W106 stands out on the target, a TF-B3 domain-containing protein from Acereae: it is a large aromatic residue on a strand, in a site rich in basic and polar side chains.

Target sequence: MAGKSKQFKKPRKIGSKKEKNIDPVLQEEFRRCIQQLNGTDILLFVIKKELTKTDLNEDNNRLSIPKNQIIREFLNAEEYAIVKYGFEVLLIQPSLKQTRLQLKKWNMSHGNFYYNLINGWYRKVVENLENELCIGSTIHLWSFRIGKQLGFAMIKP

The starting design, a 94-residue minibinder: MPKFRLKSIEIERSTYDEGETYTVTYSATLVDSDGNEYSILIQNIETDDPEDDAQALRQRRSPESILESFEIMFEEDGLSEEEQEEFKREFGLA

Predicted starting complex, target first:
């Protein structure tokens, strides 16, 4: 056996179906929207979230982002220091409508935590019928930046 | 028998949309029998009268209803260690 691991193409049955839907190549419309905002080309995949009853409940009015479901850390050091107090973020919705929400952190013992998107989640995002969000819908959240401003793109794949 | 008890509630008032929308954030801190603390968001309420709504929330939510909300949220967002590792492998973060 030669030591070089040169490869023929691997089967992509499993990965291609899932990875094409969550592949870093976002829909052209989203990339164009981010470019028009002068957003970065560097997109970090944050979470694949199945929406829960609580995420869609008007009274709770928040999207939860649990630590244990986060694929990559997306905050810089300054943001990490202040996220317990909350700070404004931009959201590009599945409909491509832009809105502003607040990202805030709730701590638990042993370094566990979750983030929540609050201050307008239900009214601005869930009630936007073009987003077609319902219990059990899967959404993907990607992060990007406009200068120092943190933004997210939410895709319904 | 619930293992959790309510330690405290926190009600924060703020504004957004350039001061046009008032909001009240209702959070709770729970503690289990081992002393571990869990801070959770219960509600984020848009209101025309944040002081009145904050007072009403303190009076209307029983510890039992808060514990029920916590159990629902905890179960909805939980993943086992196996599921977490599988998810990370799928995205190359193993």
């Amino acid at each position: 056996m030669a030591g070089k691991s040169k490869q023929f193409k691997k089967p992509r049955k499993i990965g291609s179906k899932k990875e094409k839907n969550i592949d870093p190549v976002l829909q052209e419309e989203f990339r164009r929207c981010i470019q028009q905002l002068n957003g970065t080309d560097i997109l970090l995949f944050v979470i694949k979230k199945e929406l829960t009853k609580t995420d869609l409940n008007e009274d709770n009015n928040r999207l939860s982002i649990p630590k244990n479901q986060i694929i990559r850390e997306f905050l810089n050091a300054e943001e990490y220091a202040i996220v317990k107090y909350g700070f404004e973020v931009l959201l590009i919705q599945p409909s491509l409508k832009q809105t502003r929400l607040q990202l805030k952190k709730w701590n638990m013992s042993h370094g566990n935590f979750y983030y929540n998107l609050i201050n307008g989640w239900y009214r601005k995002v869930v009630e936007n019928l073009e987003n077609e969000l319902c219990i059990g819908s899967t959404i993907h959240l990607w992060s990007f930046r406009i200068g120092k401003q943190l933004g997210f793109a939410m895709i319904k794949p | 028998m619930p293992k959790f008890r309510l330690k405290s509630i926190e009600i924060e008032r703020s504004t957004y949309d350039e001061g046009e929308t008032y909001t009240v954030t209702y959070s709770a801190t729970l503690v289990d029998s081992d002393g571990n603390e869990y801070s959770i968001l219960i509600q984020n309420i848009e209101t025309d009268d944040p002081e009145d709504d904050a007072q009403a929330l303190r009076q209307r939510r029983s510890p039992e209803s808060i514990l029920e909300s916590f159990e629902i949220m905890f179960e909805e967002d939980g993943l086992s260690e196996e599921e977490q590792e599988e998810f990370k492998r799928e995205f190359g973060l193993a």

All structures and outcomes here are predictions, untested by experiment. Each round mutates the parent sequence, meaning the best binder so far.

## Round 1: L41I

Q: L41, on binder strand 3, rests against target R62, W106 and N116. What happens with its isomer, L41I?

A: The mutation is predicted to destabilize the complex severely, and no reliable binding mode emerges. Branching closer to the backbone may spoil the fit.

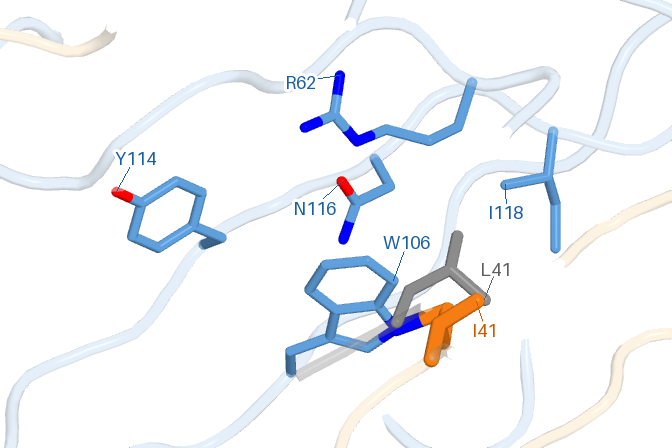
L41I, with the old side chain gray, the new one orange, and target R62, W106, Y114, N116 and I118 blue. Throughout, dashed lines are the polar contacts of just the one model drawn; some don't hold up in repeat predictions, and the text doesn't count them.

## Round 2: I42S

Q: Next door, I42 hydrogen-bonds to target N60 through its backbone. How does I42S fare?

A: It comes out far behind in the prediction, with the binder's placement uncertain. Serine could make the same backbone bond, so the hydrophobic side chain may be supporting the binder's own fold.

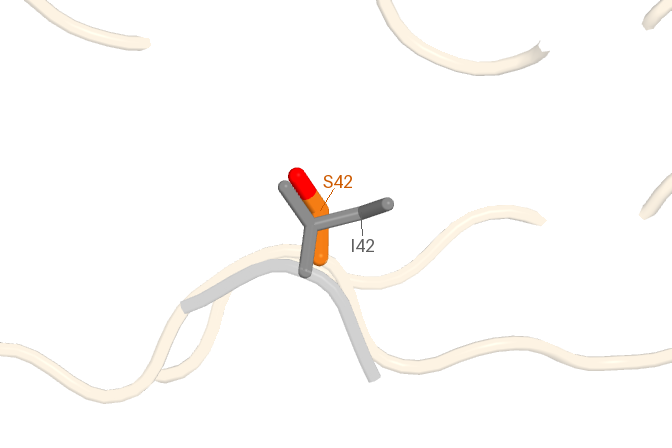
The binder's I42S mutation in close-up.

## Round 3: Y38Q+F87L

Q: Y38 on strand 3 contacts target M108, while F87 on helix 3 meets target Q69 and I71. What does Y38Q+F87L do?

A: The pair is predicted to be strongly deleterious, leaving no convincing complex. Losing either aromatic ring could cost packing at the interface or within the binder.

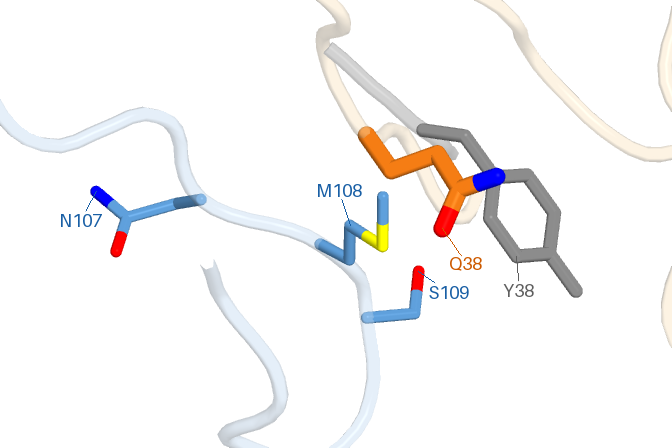
Y38Q overlaid on the parent's pose, near target N107, M108 and S109.

## Round 4: D17E

Q: Loop residue D17 forms salt bridges with target R123 and K124. Does lengthening it with D17E matter?

A: Yes, a large destabilization is predicted. E17 finds no lasting partner, and binder Y16 loses its hold on target N119, G120 and R123, despite new contacts elsewhere. The loop probably needs aspartate's shorter reach as well as its charge.

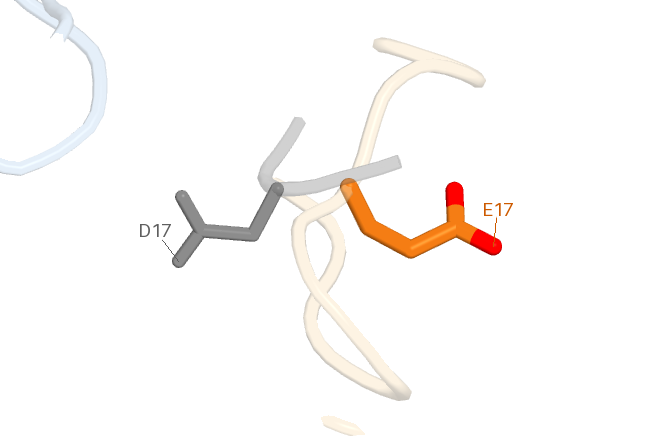
D17E, with the old binder overlaid on the new pose.

## Round 5: S39P+N44S

Q: On strand 3, S39 pairs backbones with target N107. N44 does so with target N60 and also contacts N61, I118 and N119. What follows from S39P+N44S?

A: The variant falls far behind in the prediction and has no dependable docking position. Proline lacks the amide hydrogen used in strand pairing, and serine is shorter than asparagine, so either could be responsible.

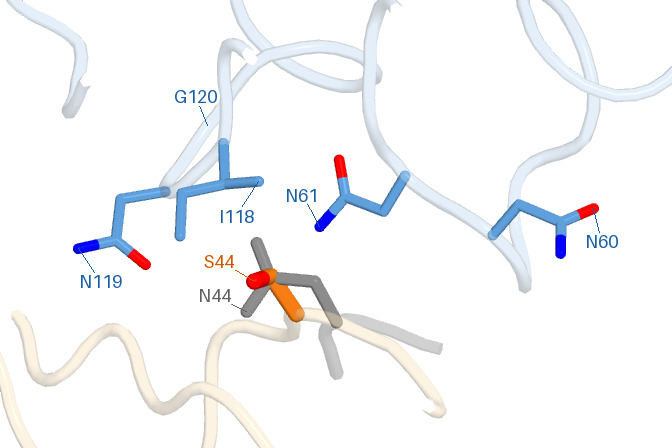
N44S beside target N60, N61, I118, N119 and G120.

## Round 6: Q84H

Q: Q84, on helix 3, leans on target N68. What is the effect of Q84H?

A: It is predicted to stabilize the complex and joins the parent sequence. H84 only grazes N68, but a binder loop gains contacts: D77 forms a salt bridge with target R62, G78 bonds to target N68, and L79 meets target M108. The benefit may therefore be indirect.

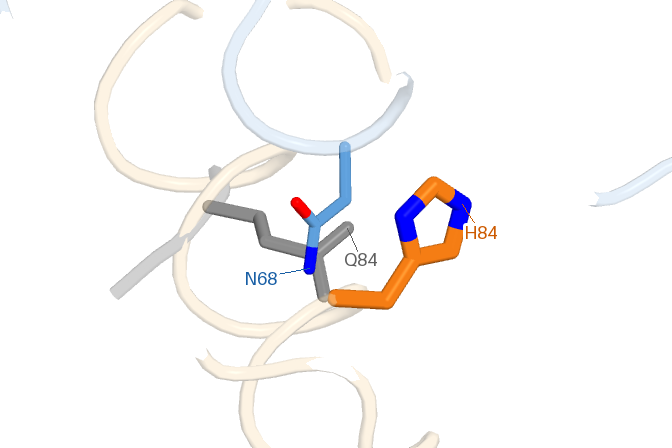
Q84H near target N68, with the old binder overlaid on the new pose.

## Round 7: E46W+E76Q

Q: E46 on strand 3 forms a salt bridge with target R123, and E76 on helix 2 hydrogen-bonds to target T52 and T54. Where does E46W+E76Q land?

A: Far behind in the prediction, with no trustworthy pose. Removing acids that face a basic site is a plausible cause, as is tryptophan's bulk.

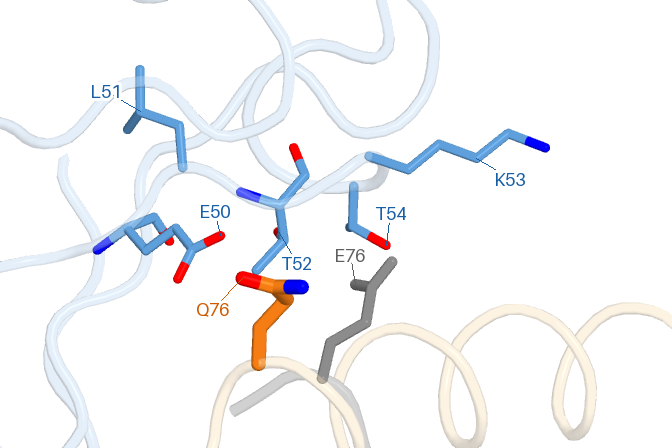
E76Q overlaid on the parent's pose, near target T52, K53 and T54.

## Round 8: E37Y+E46D

Q: E37 on strand 3 pairs backbones with target S109, while E46 bridges to target R123. What comes of E37Y+E46D?

A: The combination is predicted to be beneficial, and both mutations enter the parent sequence. Y37 keeps the backbone bonds and adds packing against target M108 and S109, while D46 retains the salt bridge. The ring's extra contact may explain the gain, though neither mutation is tested alone.

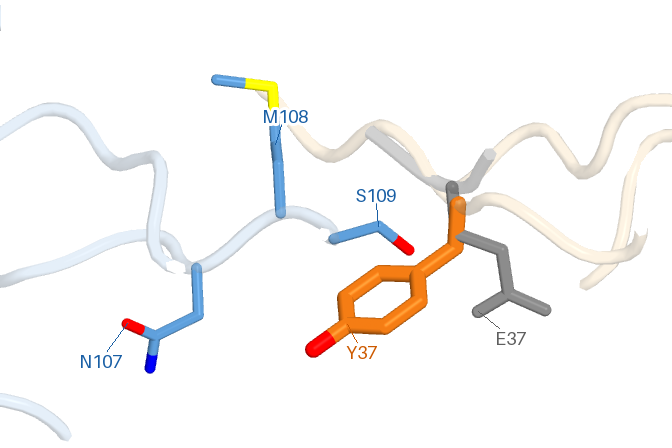
E37Y alongside target N107, M108 and S109.

## Round 9: S39E+I72E

Q: S39 now only brushes target W106, N107 and M108, and I72 on helix 2 skims target T54. How does S39E+I72E compare?

A: It comes out behind in the prediction. E39 packs against target W106 and bonds to N107, and E72 forms a salt bridge with target K53. However, binder D17 loses its bridge to target R123, which may outweigh those gains.

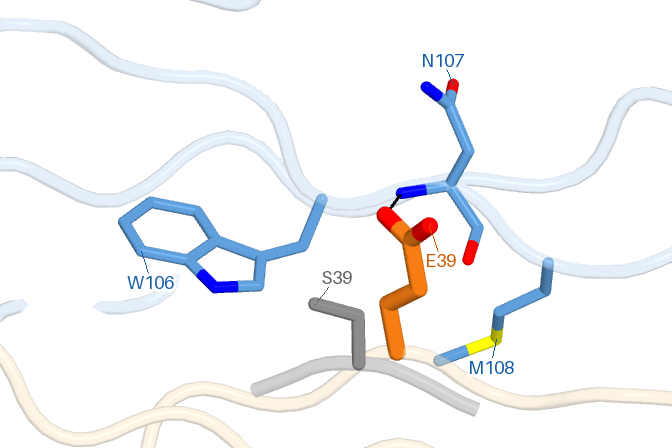
S39E with target W106, N107 and M108.

## Round 10: D34E+S39E

Q: Loop residue D34 has no regular target partner, and S39 lightly touches the target's W106 strand. What about D34E+S39E?

A: This pair is predicted to be neutral, so the parent sequence stays. E34 remains unengaged, and E39 repeats its new contacts without evident benefit. That points to I72E as the likelier liability in round 9.

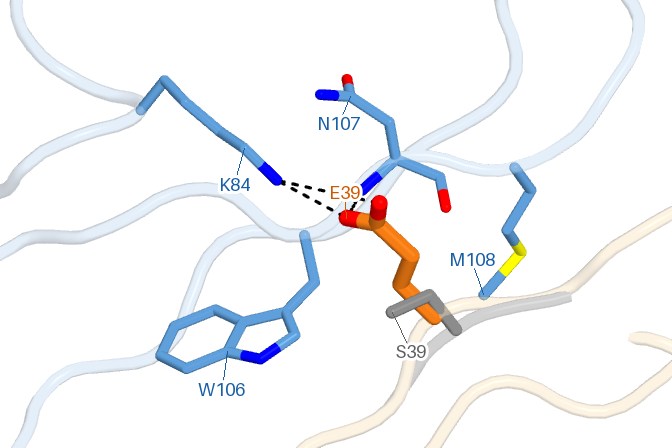
S39E with target K84, W106, N107 and M108.

## Round 11: D77L

Q: Loop residue D77 forms a salt bridge with target K49, hydrogen-bonds to S64 and touches P66. What does D77L change?

A: Leucine is predicted to destabilize the complex. It contacts target N68 and M108 instead, and binder E76 loses a bond to the backbone of target T54. Hydrophobic packing apparently cannot replace the polar network.

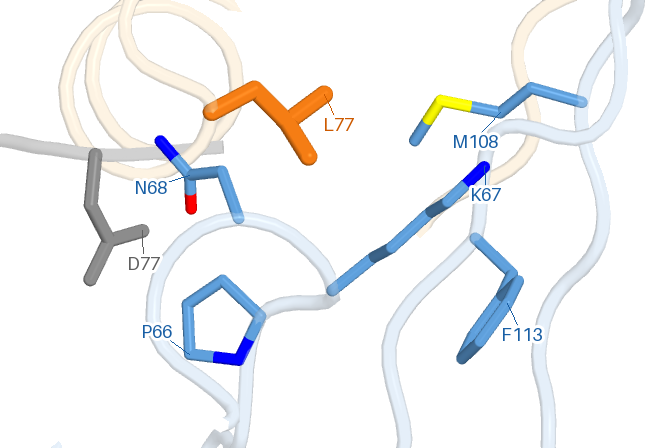
D77L near target P66, N68 and M108, with the old binder overlaid on the new pose.

## Round 12: Y16F+L41W

Q: Y16 on strand 1 lies against target N119 and G120 and hydrogen-bonds to R123. L41 sits on target R62, W106 and N116. How does Y16F+L41W do?

A: The predicted effect is strongly deleterious. F16 keeps only target N119, W41 additionally reaches target I118, and the binder shifts, losing its D17 salt bridges. The missing hydroxyl, the added bulk or both could drive the shift.

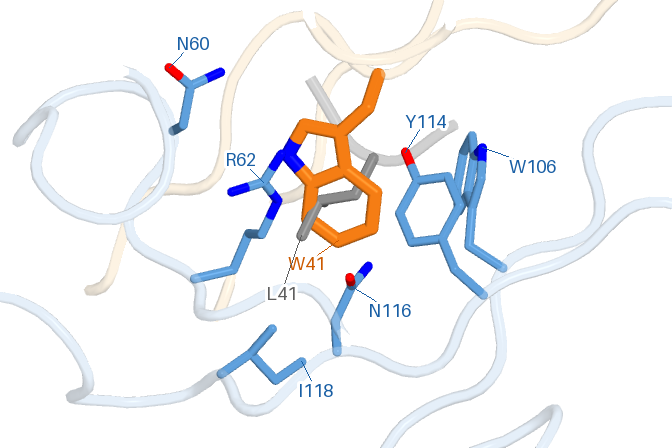
L41W among target R62, W106, N116 and I118.

## Round 13: T23S+N44S

Q: T23 on strand 2 grazes target N119, while N44 hydrogen-bonds to that residue and packs against target I118. What results from T23S+N44S?

A: The prediction puts it far behind. S23 bonds to target N119 and S44 maintains backbone pairing, but the asparagine's contacts with I118 and N119 vanish. Their loss is a likely cause, consistent with round 5, although N44S is never tested alone.

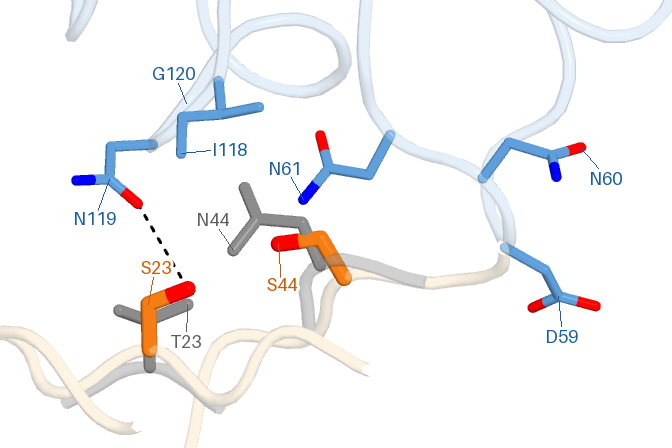
N44S and T23S with target D59, N60, N61, I118 and N119.

## Round 14: Y37E+L79F

Q: Y37 covers target M108 and S109, and loop residue L79 lightly touches target N68, M108 and N112. Which way does Y37E+L79F go?

A: It is predicted to be deleterious. F79 reaches target Y114, while E37 retains only the backbone bonds. This fits a useful role for the tyrosine ring, though L79F may share the blame.

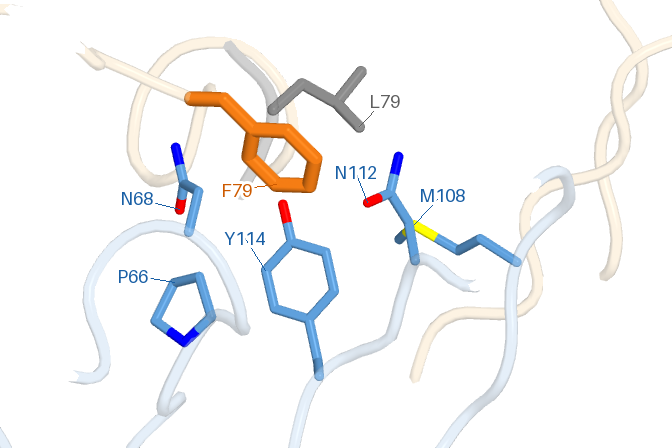
L79F near target N68, M108, N112 and Y114.

## Round 15: E76A+E83D

Q: E76 hydrogen-bonds to target T52 and T54, whereas E83 on helix 3 has no consistent partner. What does E76A+E83D bring?

A: A large predicted destabilization. D83 gains a salt bridge with target K53, but A76 disengages, the binder moves, and its D77 loses target K49, S64 and P66. E76 may help hold this whole region in place.

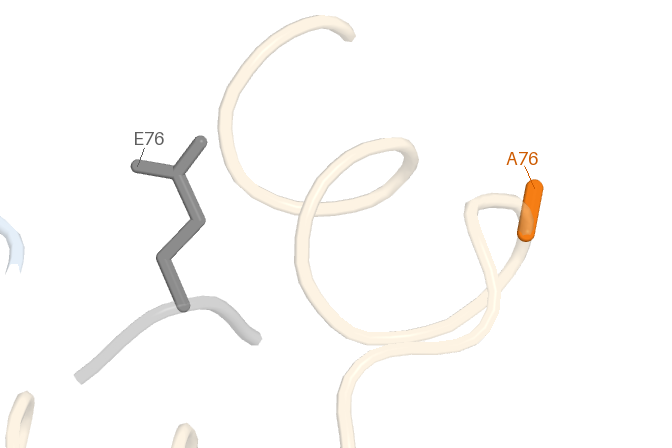
E76A, with the old binder overlaid on the new pose.

## Round 16: Y38M+E76D

Q: Y38 rests on target M108, and E76 bonds to target T52 and T54. How does Y38M+E76D turn out?

A: It comes out far behind in the prediction. M38 still meets M108, but D76 keeps only the hydrogen bond to the backbone of T54, and binder N44 loses its pairing with target N60. Aspartate may be too short for the threonine hydroxyls, though Y38M could also contribute.

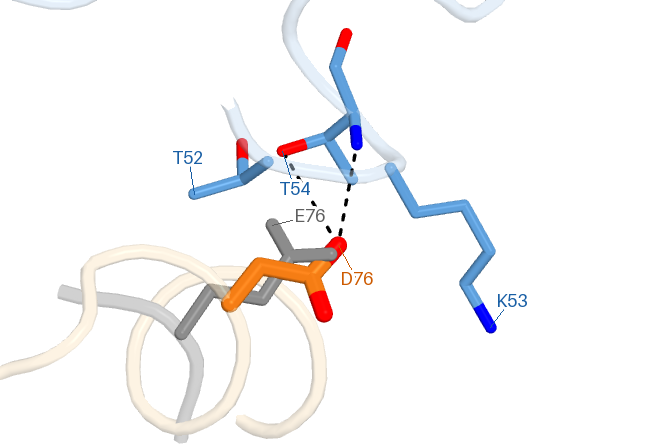
E76D beside target T52, K53 and T54.

## What the predictions favor

The best design overall carries E37Y+E46D+Q84H: MPKFRLKSIEIERSTYDEGETYTVTYSATLVDSDGNYYSILIQNIDTDDPEDDAQALRQRRSPESILESFEIMFEEDGLSEEEHEEFKREFGLA

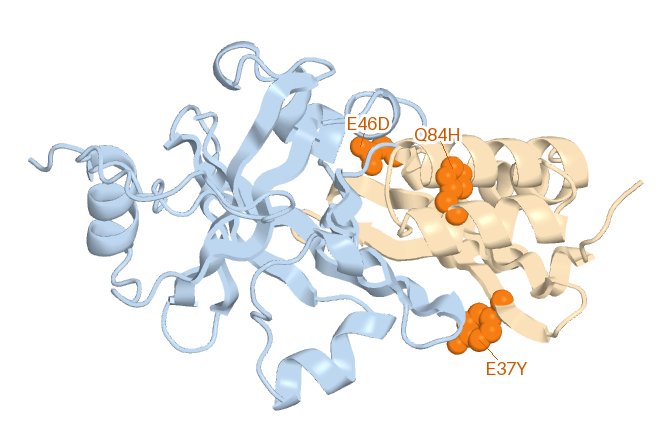
The final complex, with the target pale blue, the binder pale orange and the mutated side chains as orange spheres.

The predictions favor a binder whose strand 3 pairs backbones with target S109 and N60. Along that strand, they prefer leucine at 41 against target W106, isoleucine over serine at 42 and, judging from paired mutations, tyrosines at 37 and 38 near target M108 and asparagine at 44 near target I118 and N119.

Around this core, they favor precisely placed acids: D17 for target R123 and K124, D46 for target R123, E76 for target T52 and T54, and D77 for target K49. Binder Y16 adds a hydrogen bond to R123, and histidine at 84 seems to help indirectly.

The predictions argue against stripping those acids, putting proline in the pairing strand, or accepting a new salt bridge at the expense of established ones. Even conservative swaps deserve caution, since L41I and D17E each carry a large predicted cost.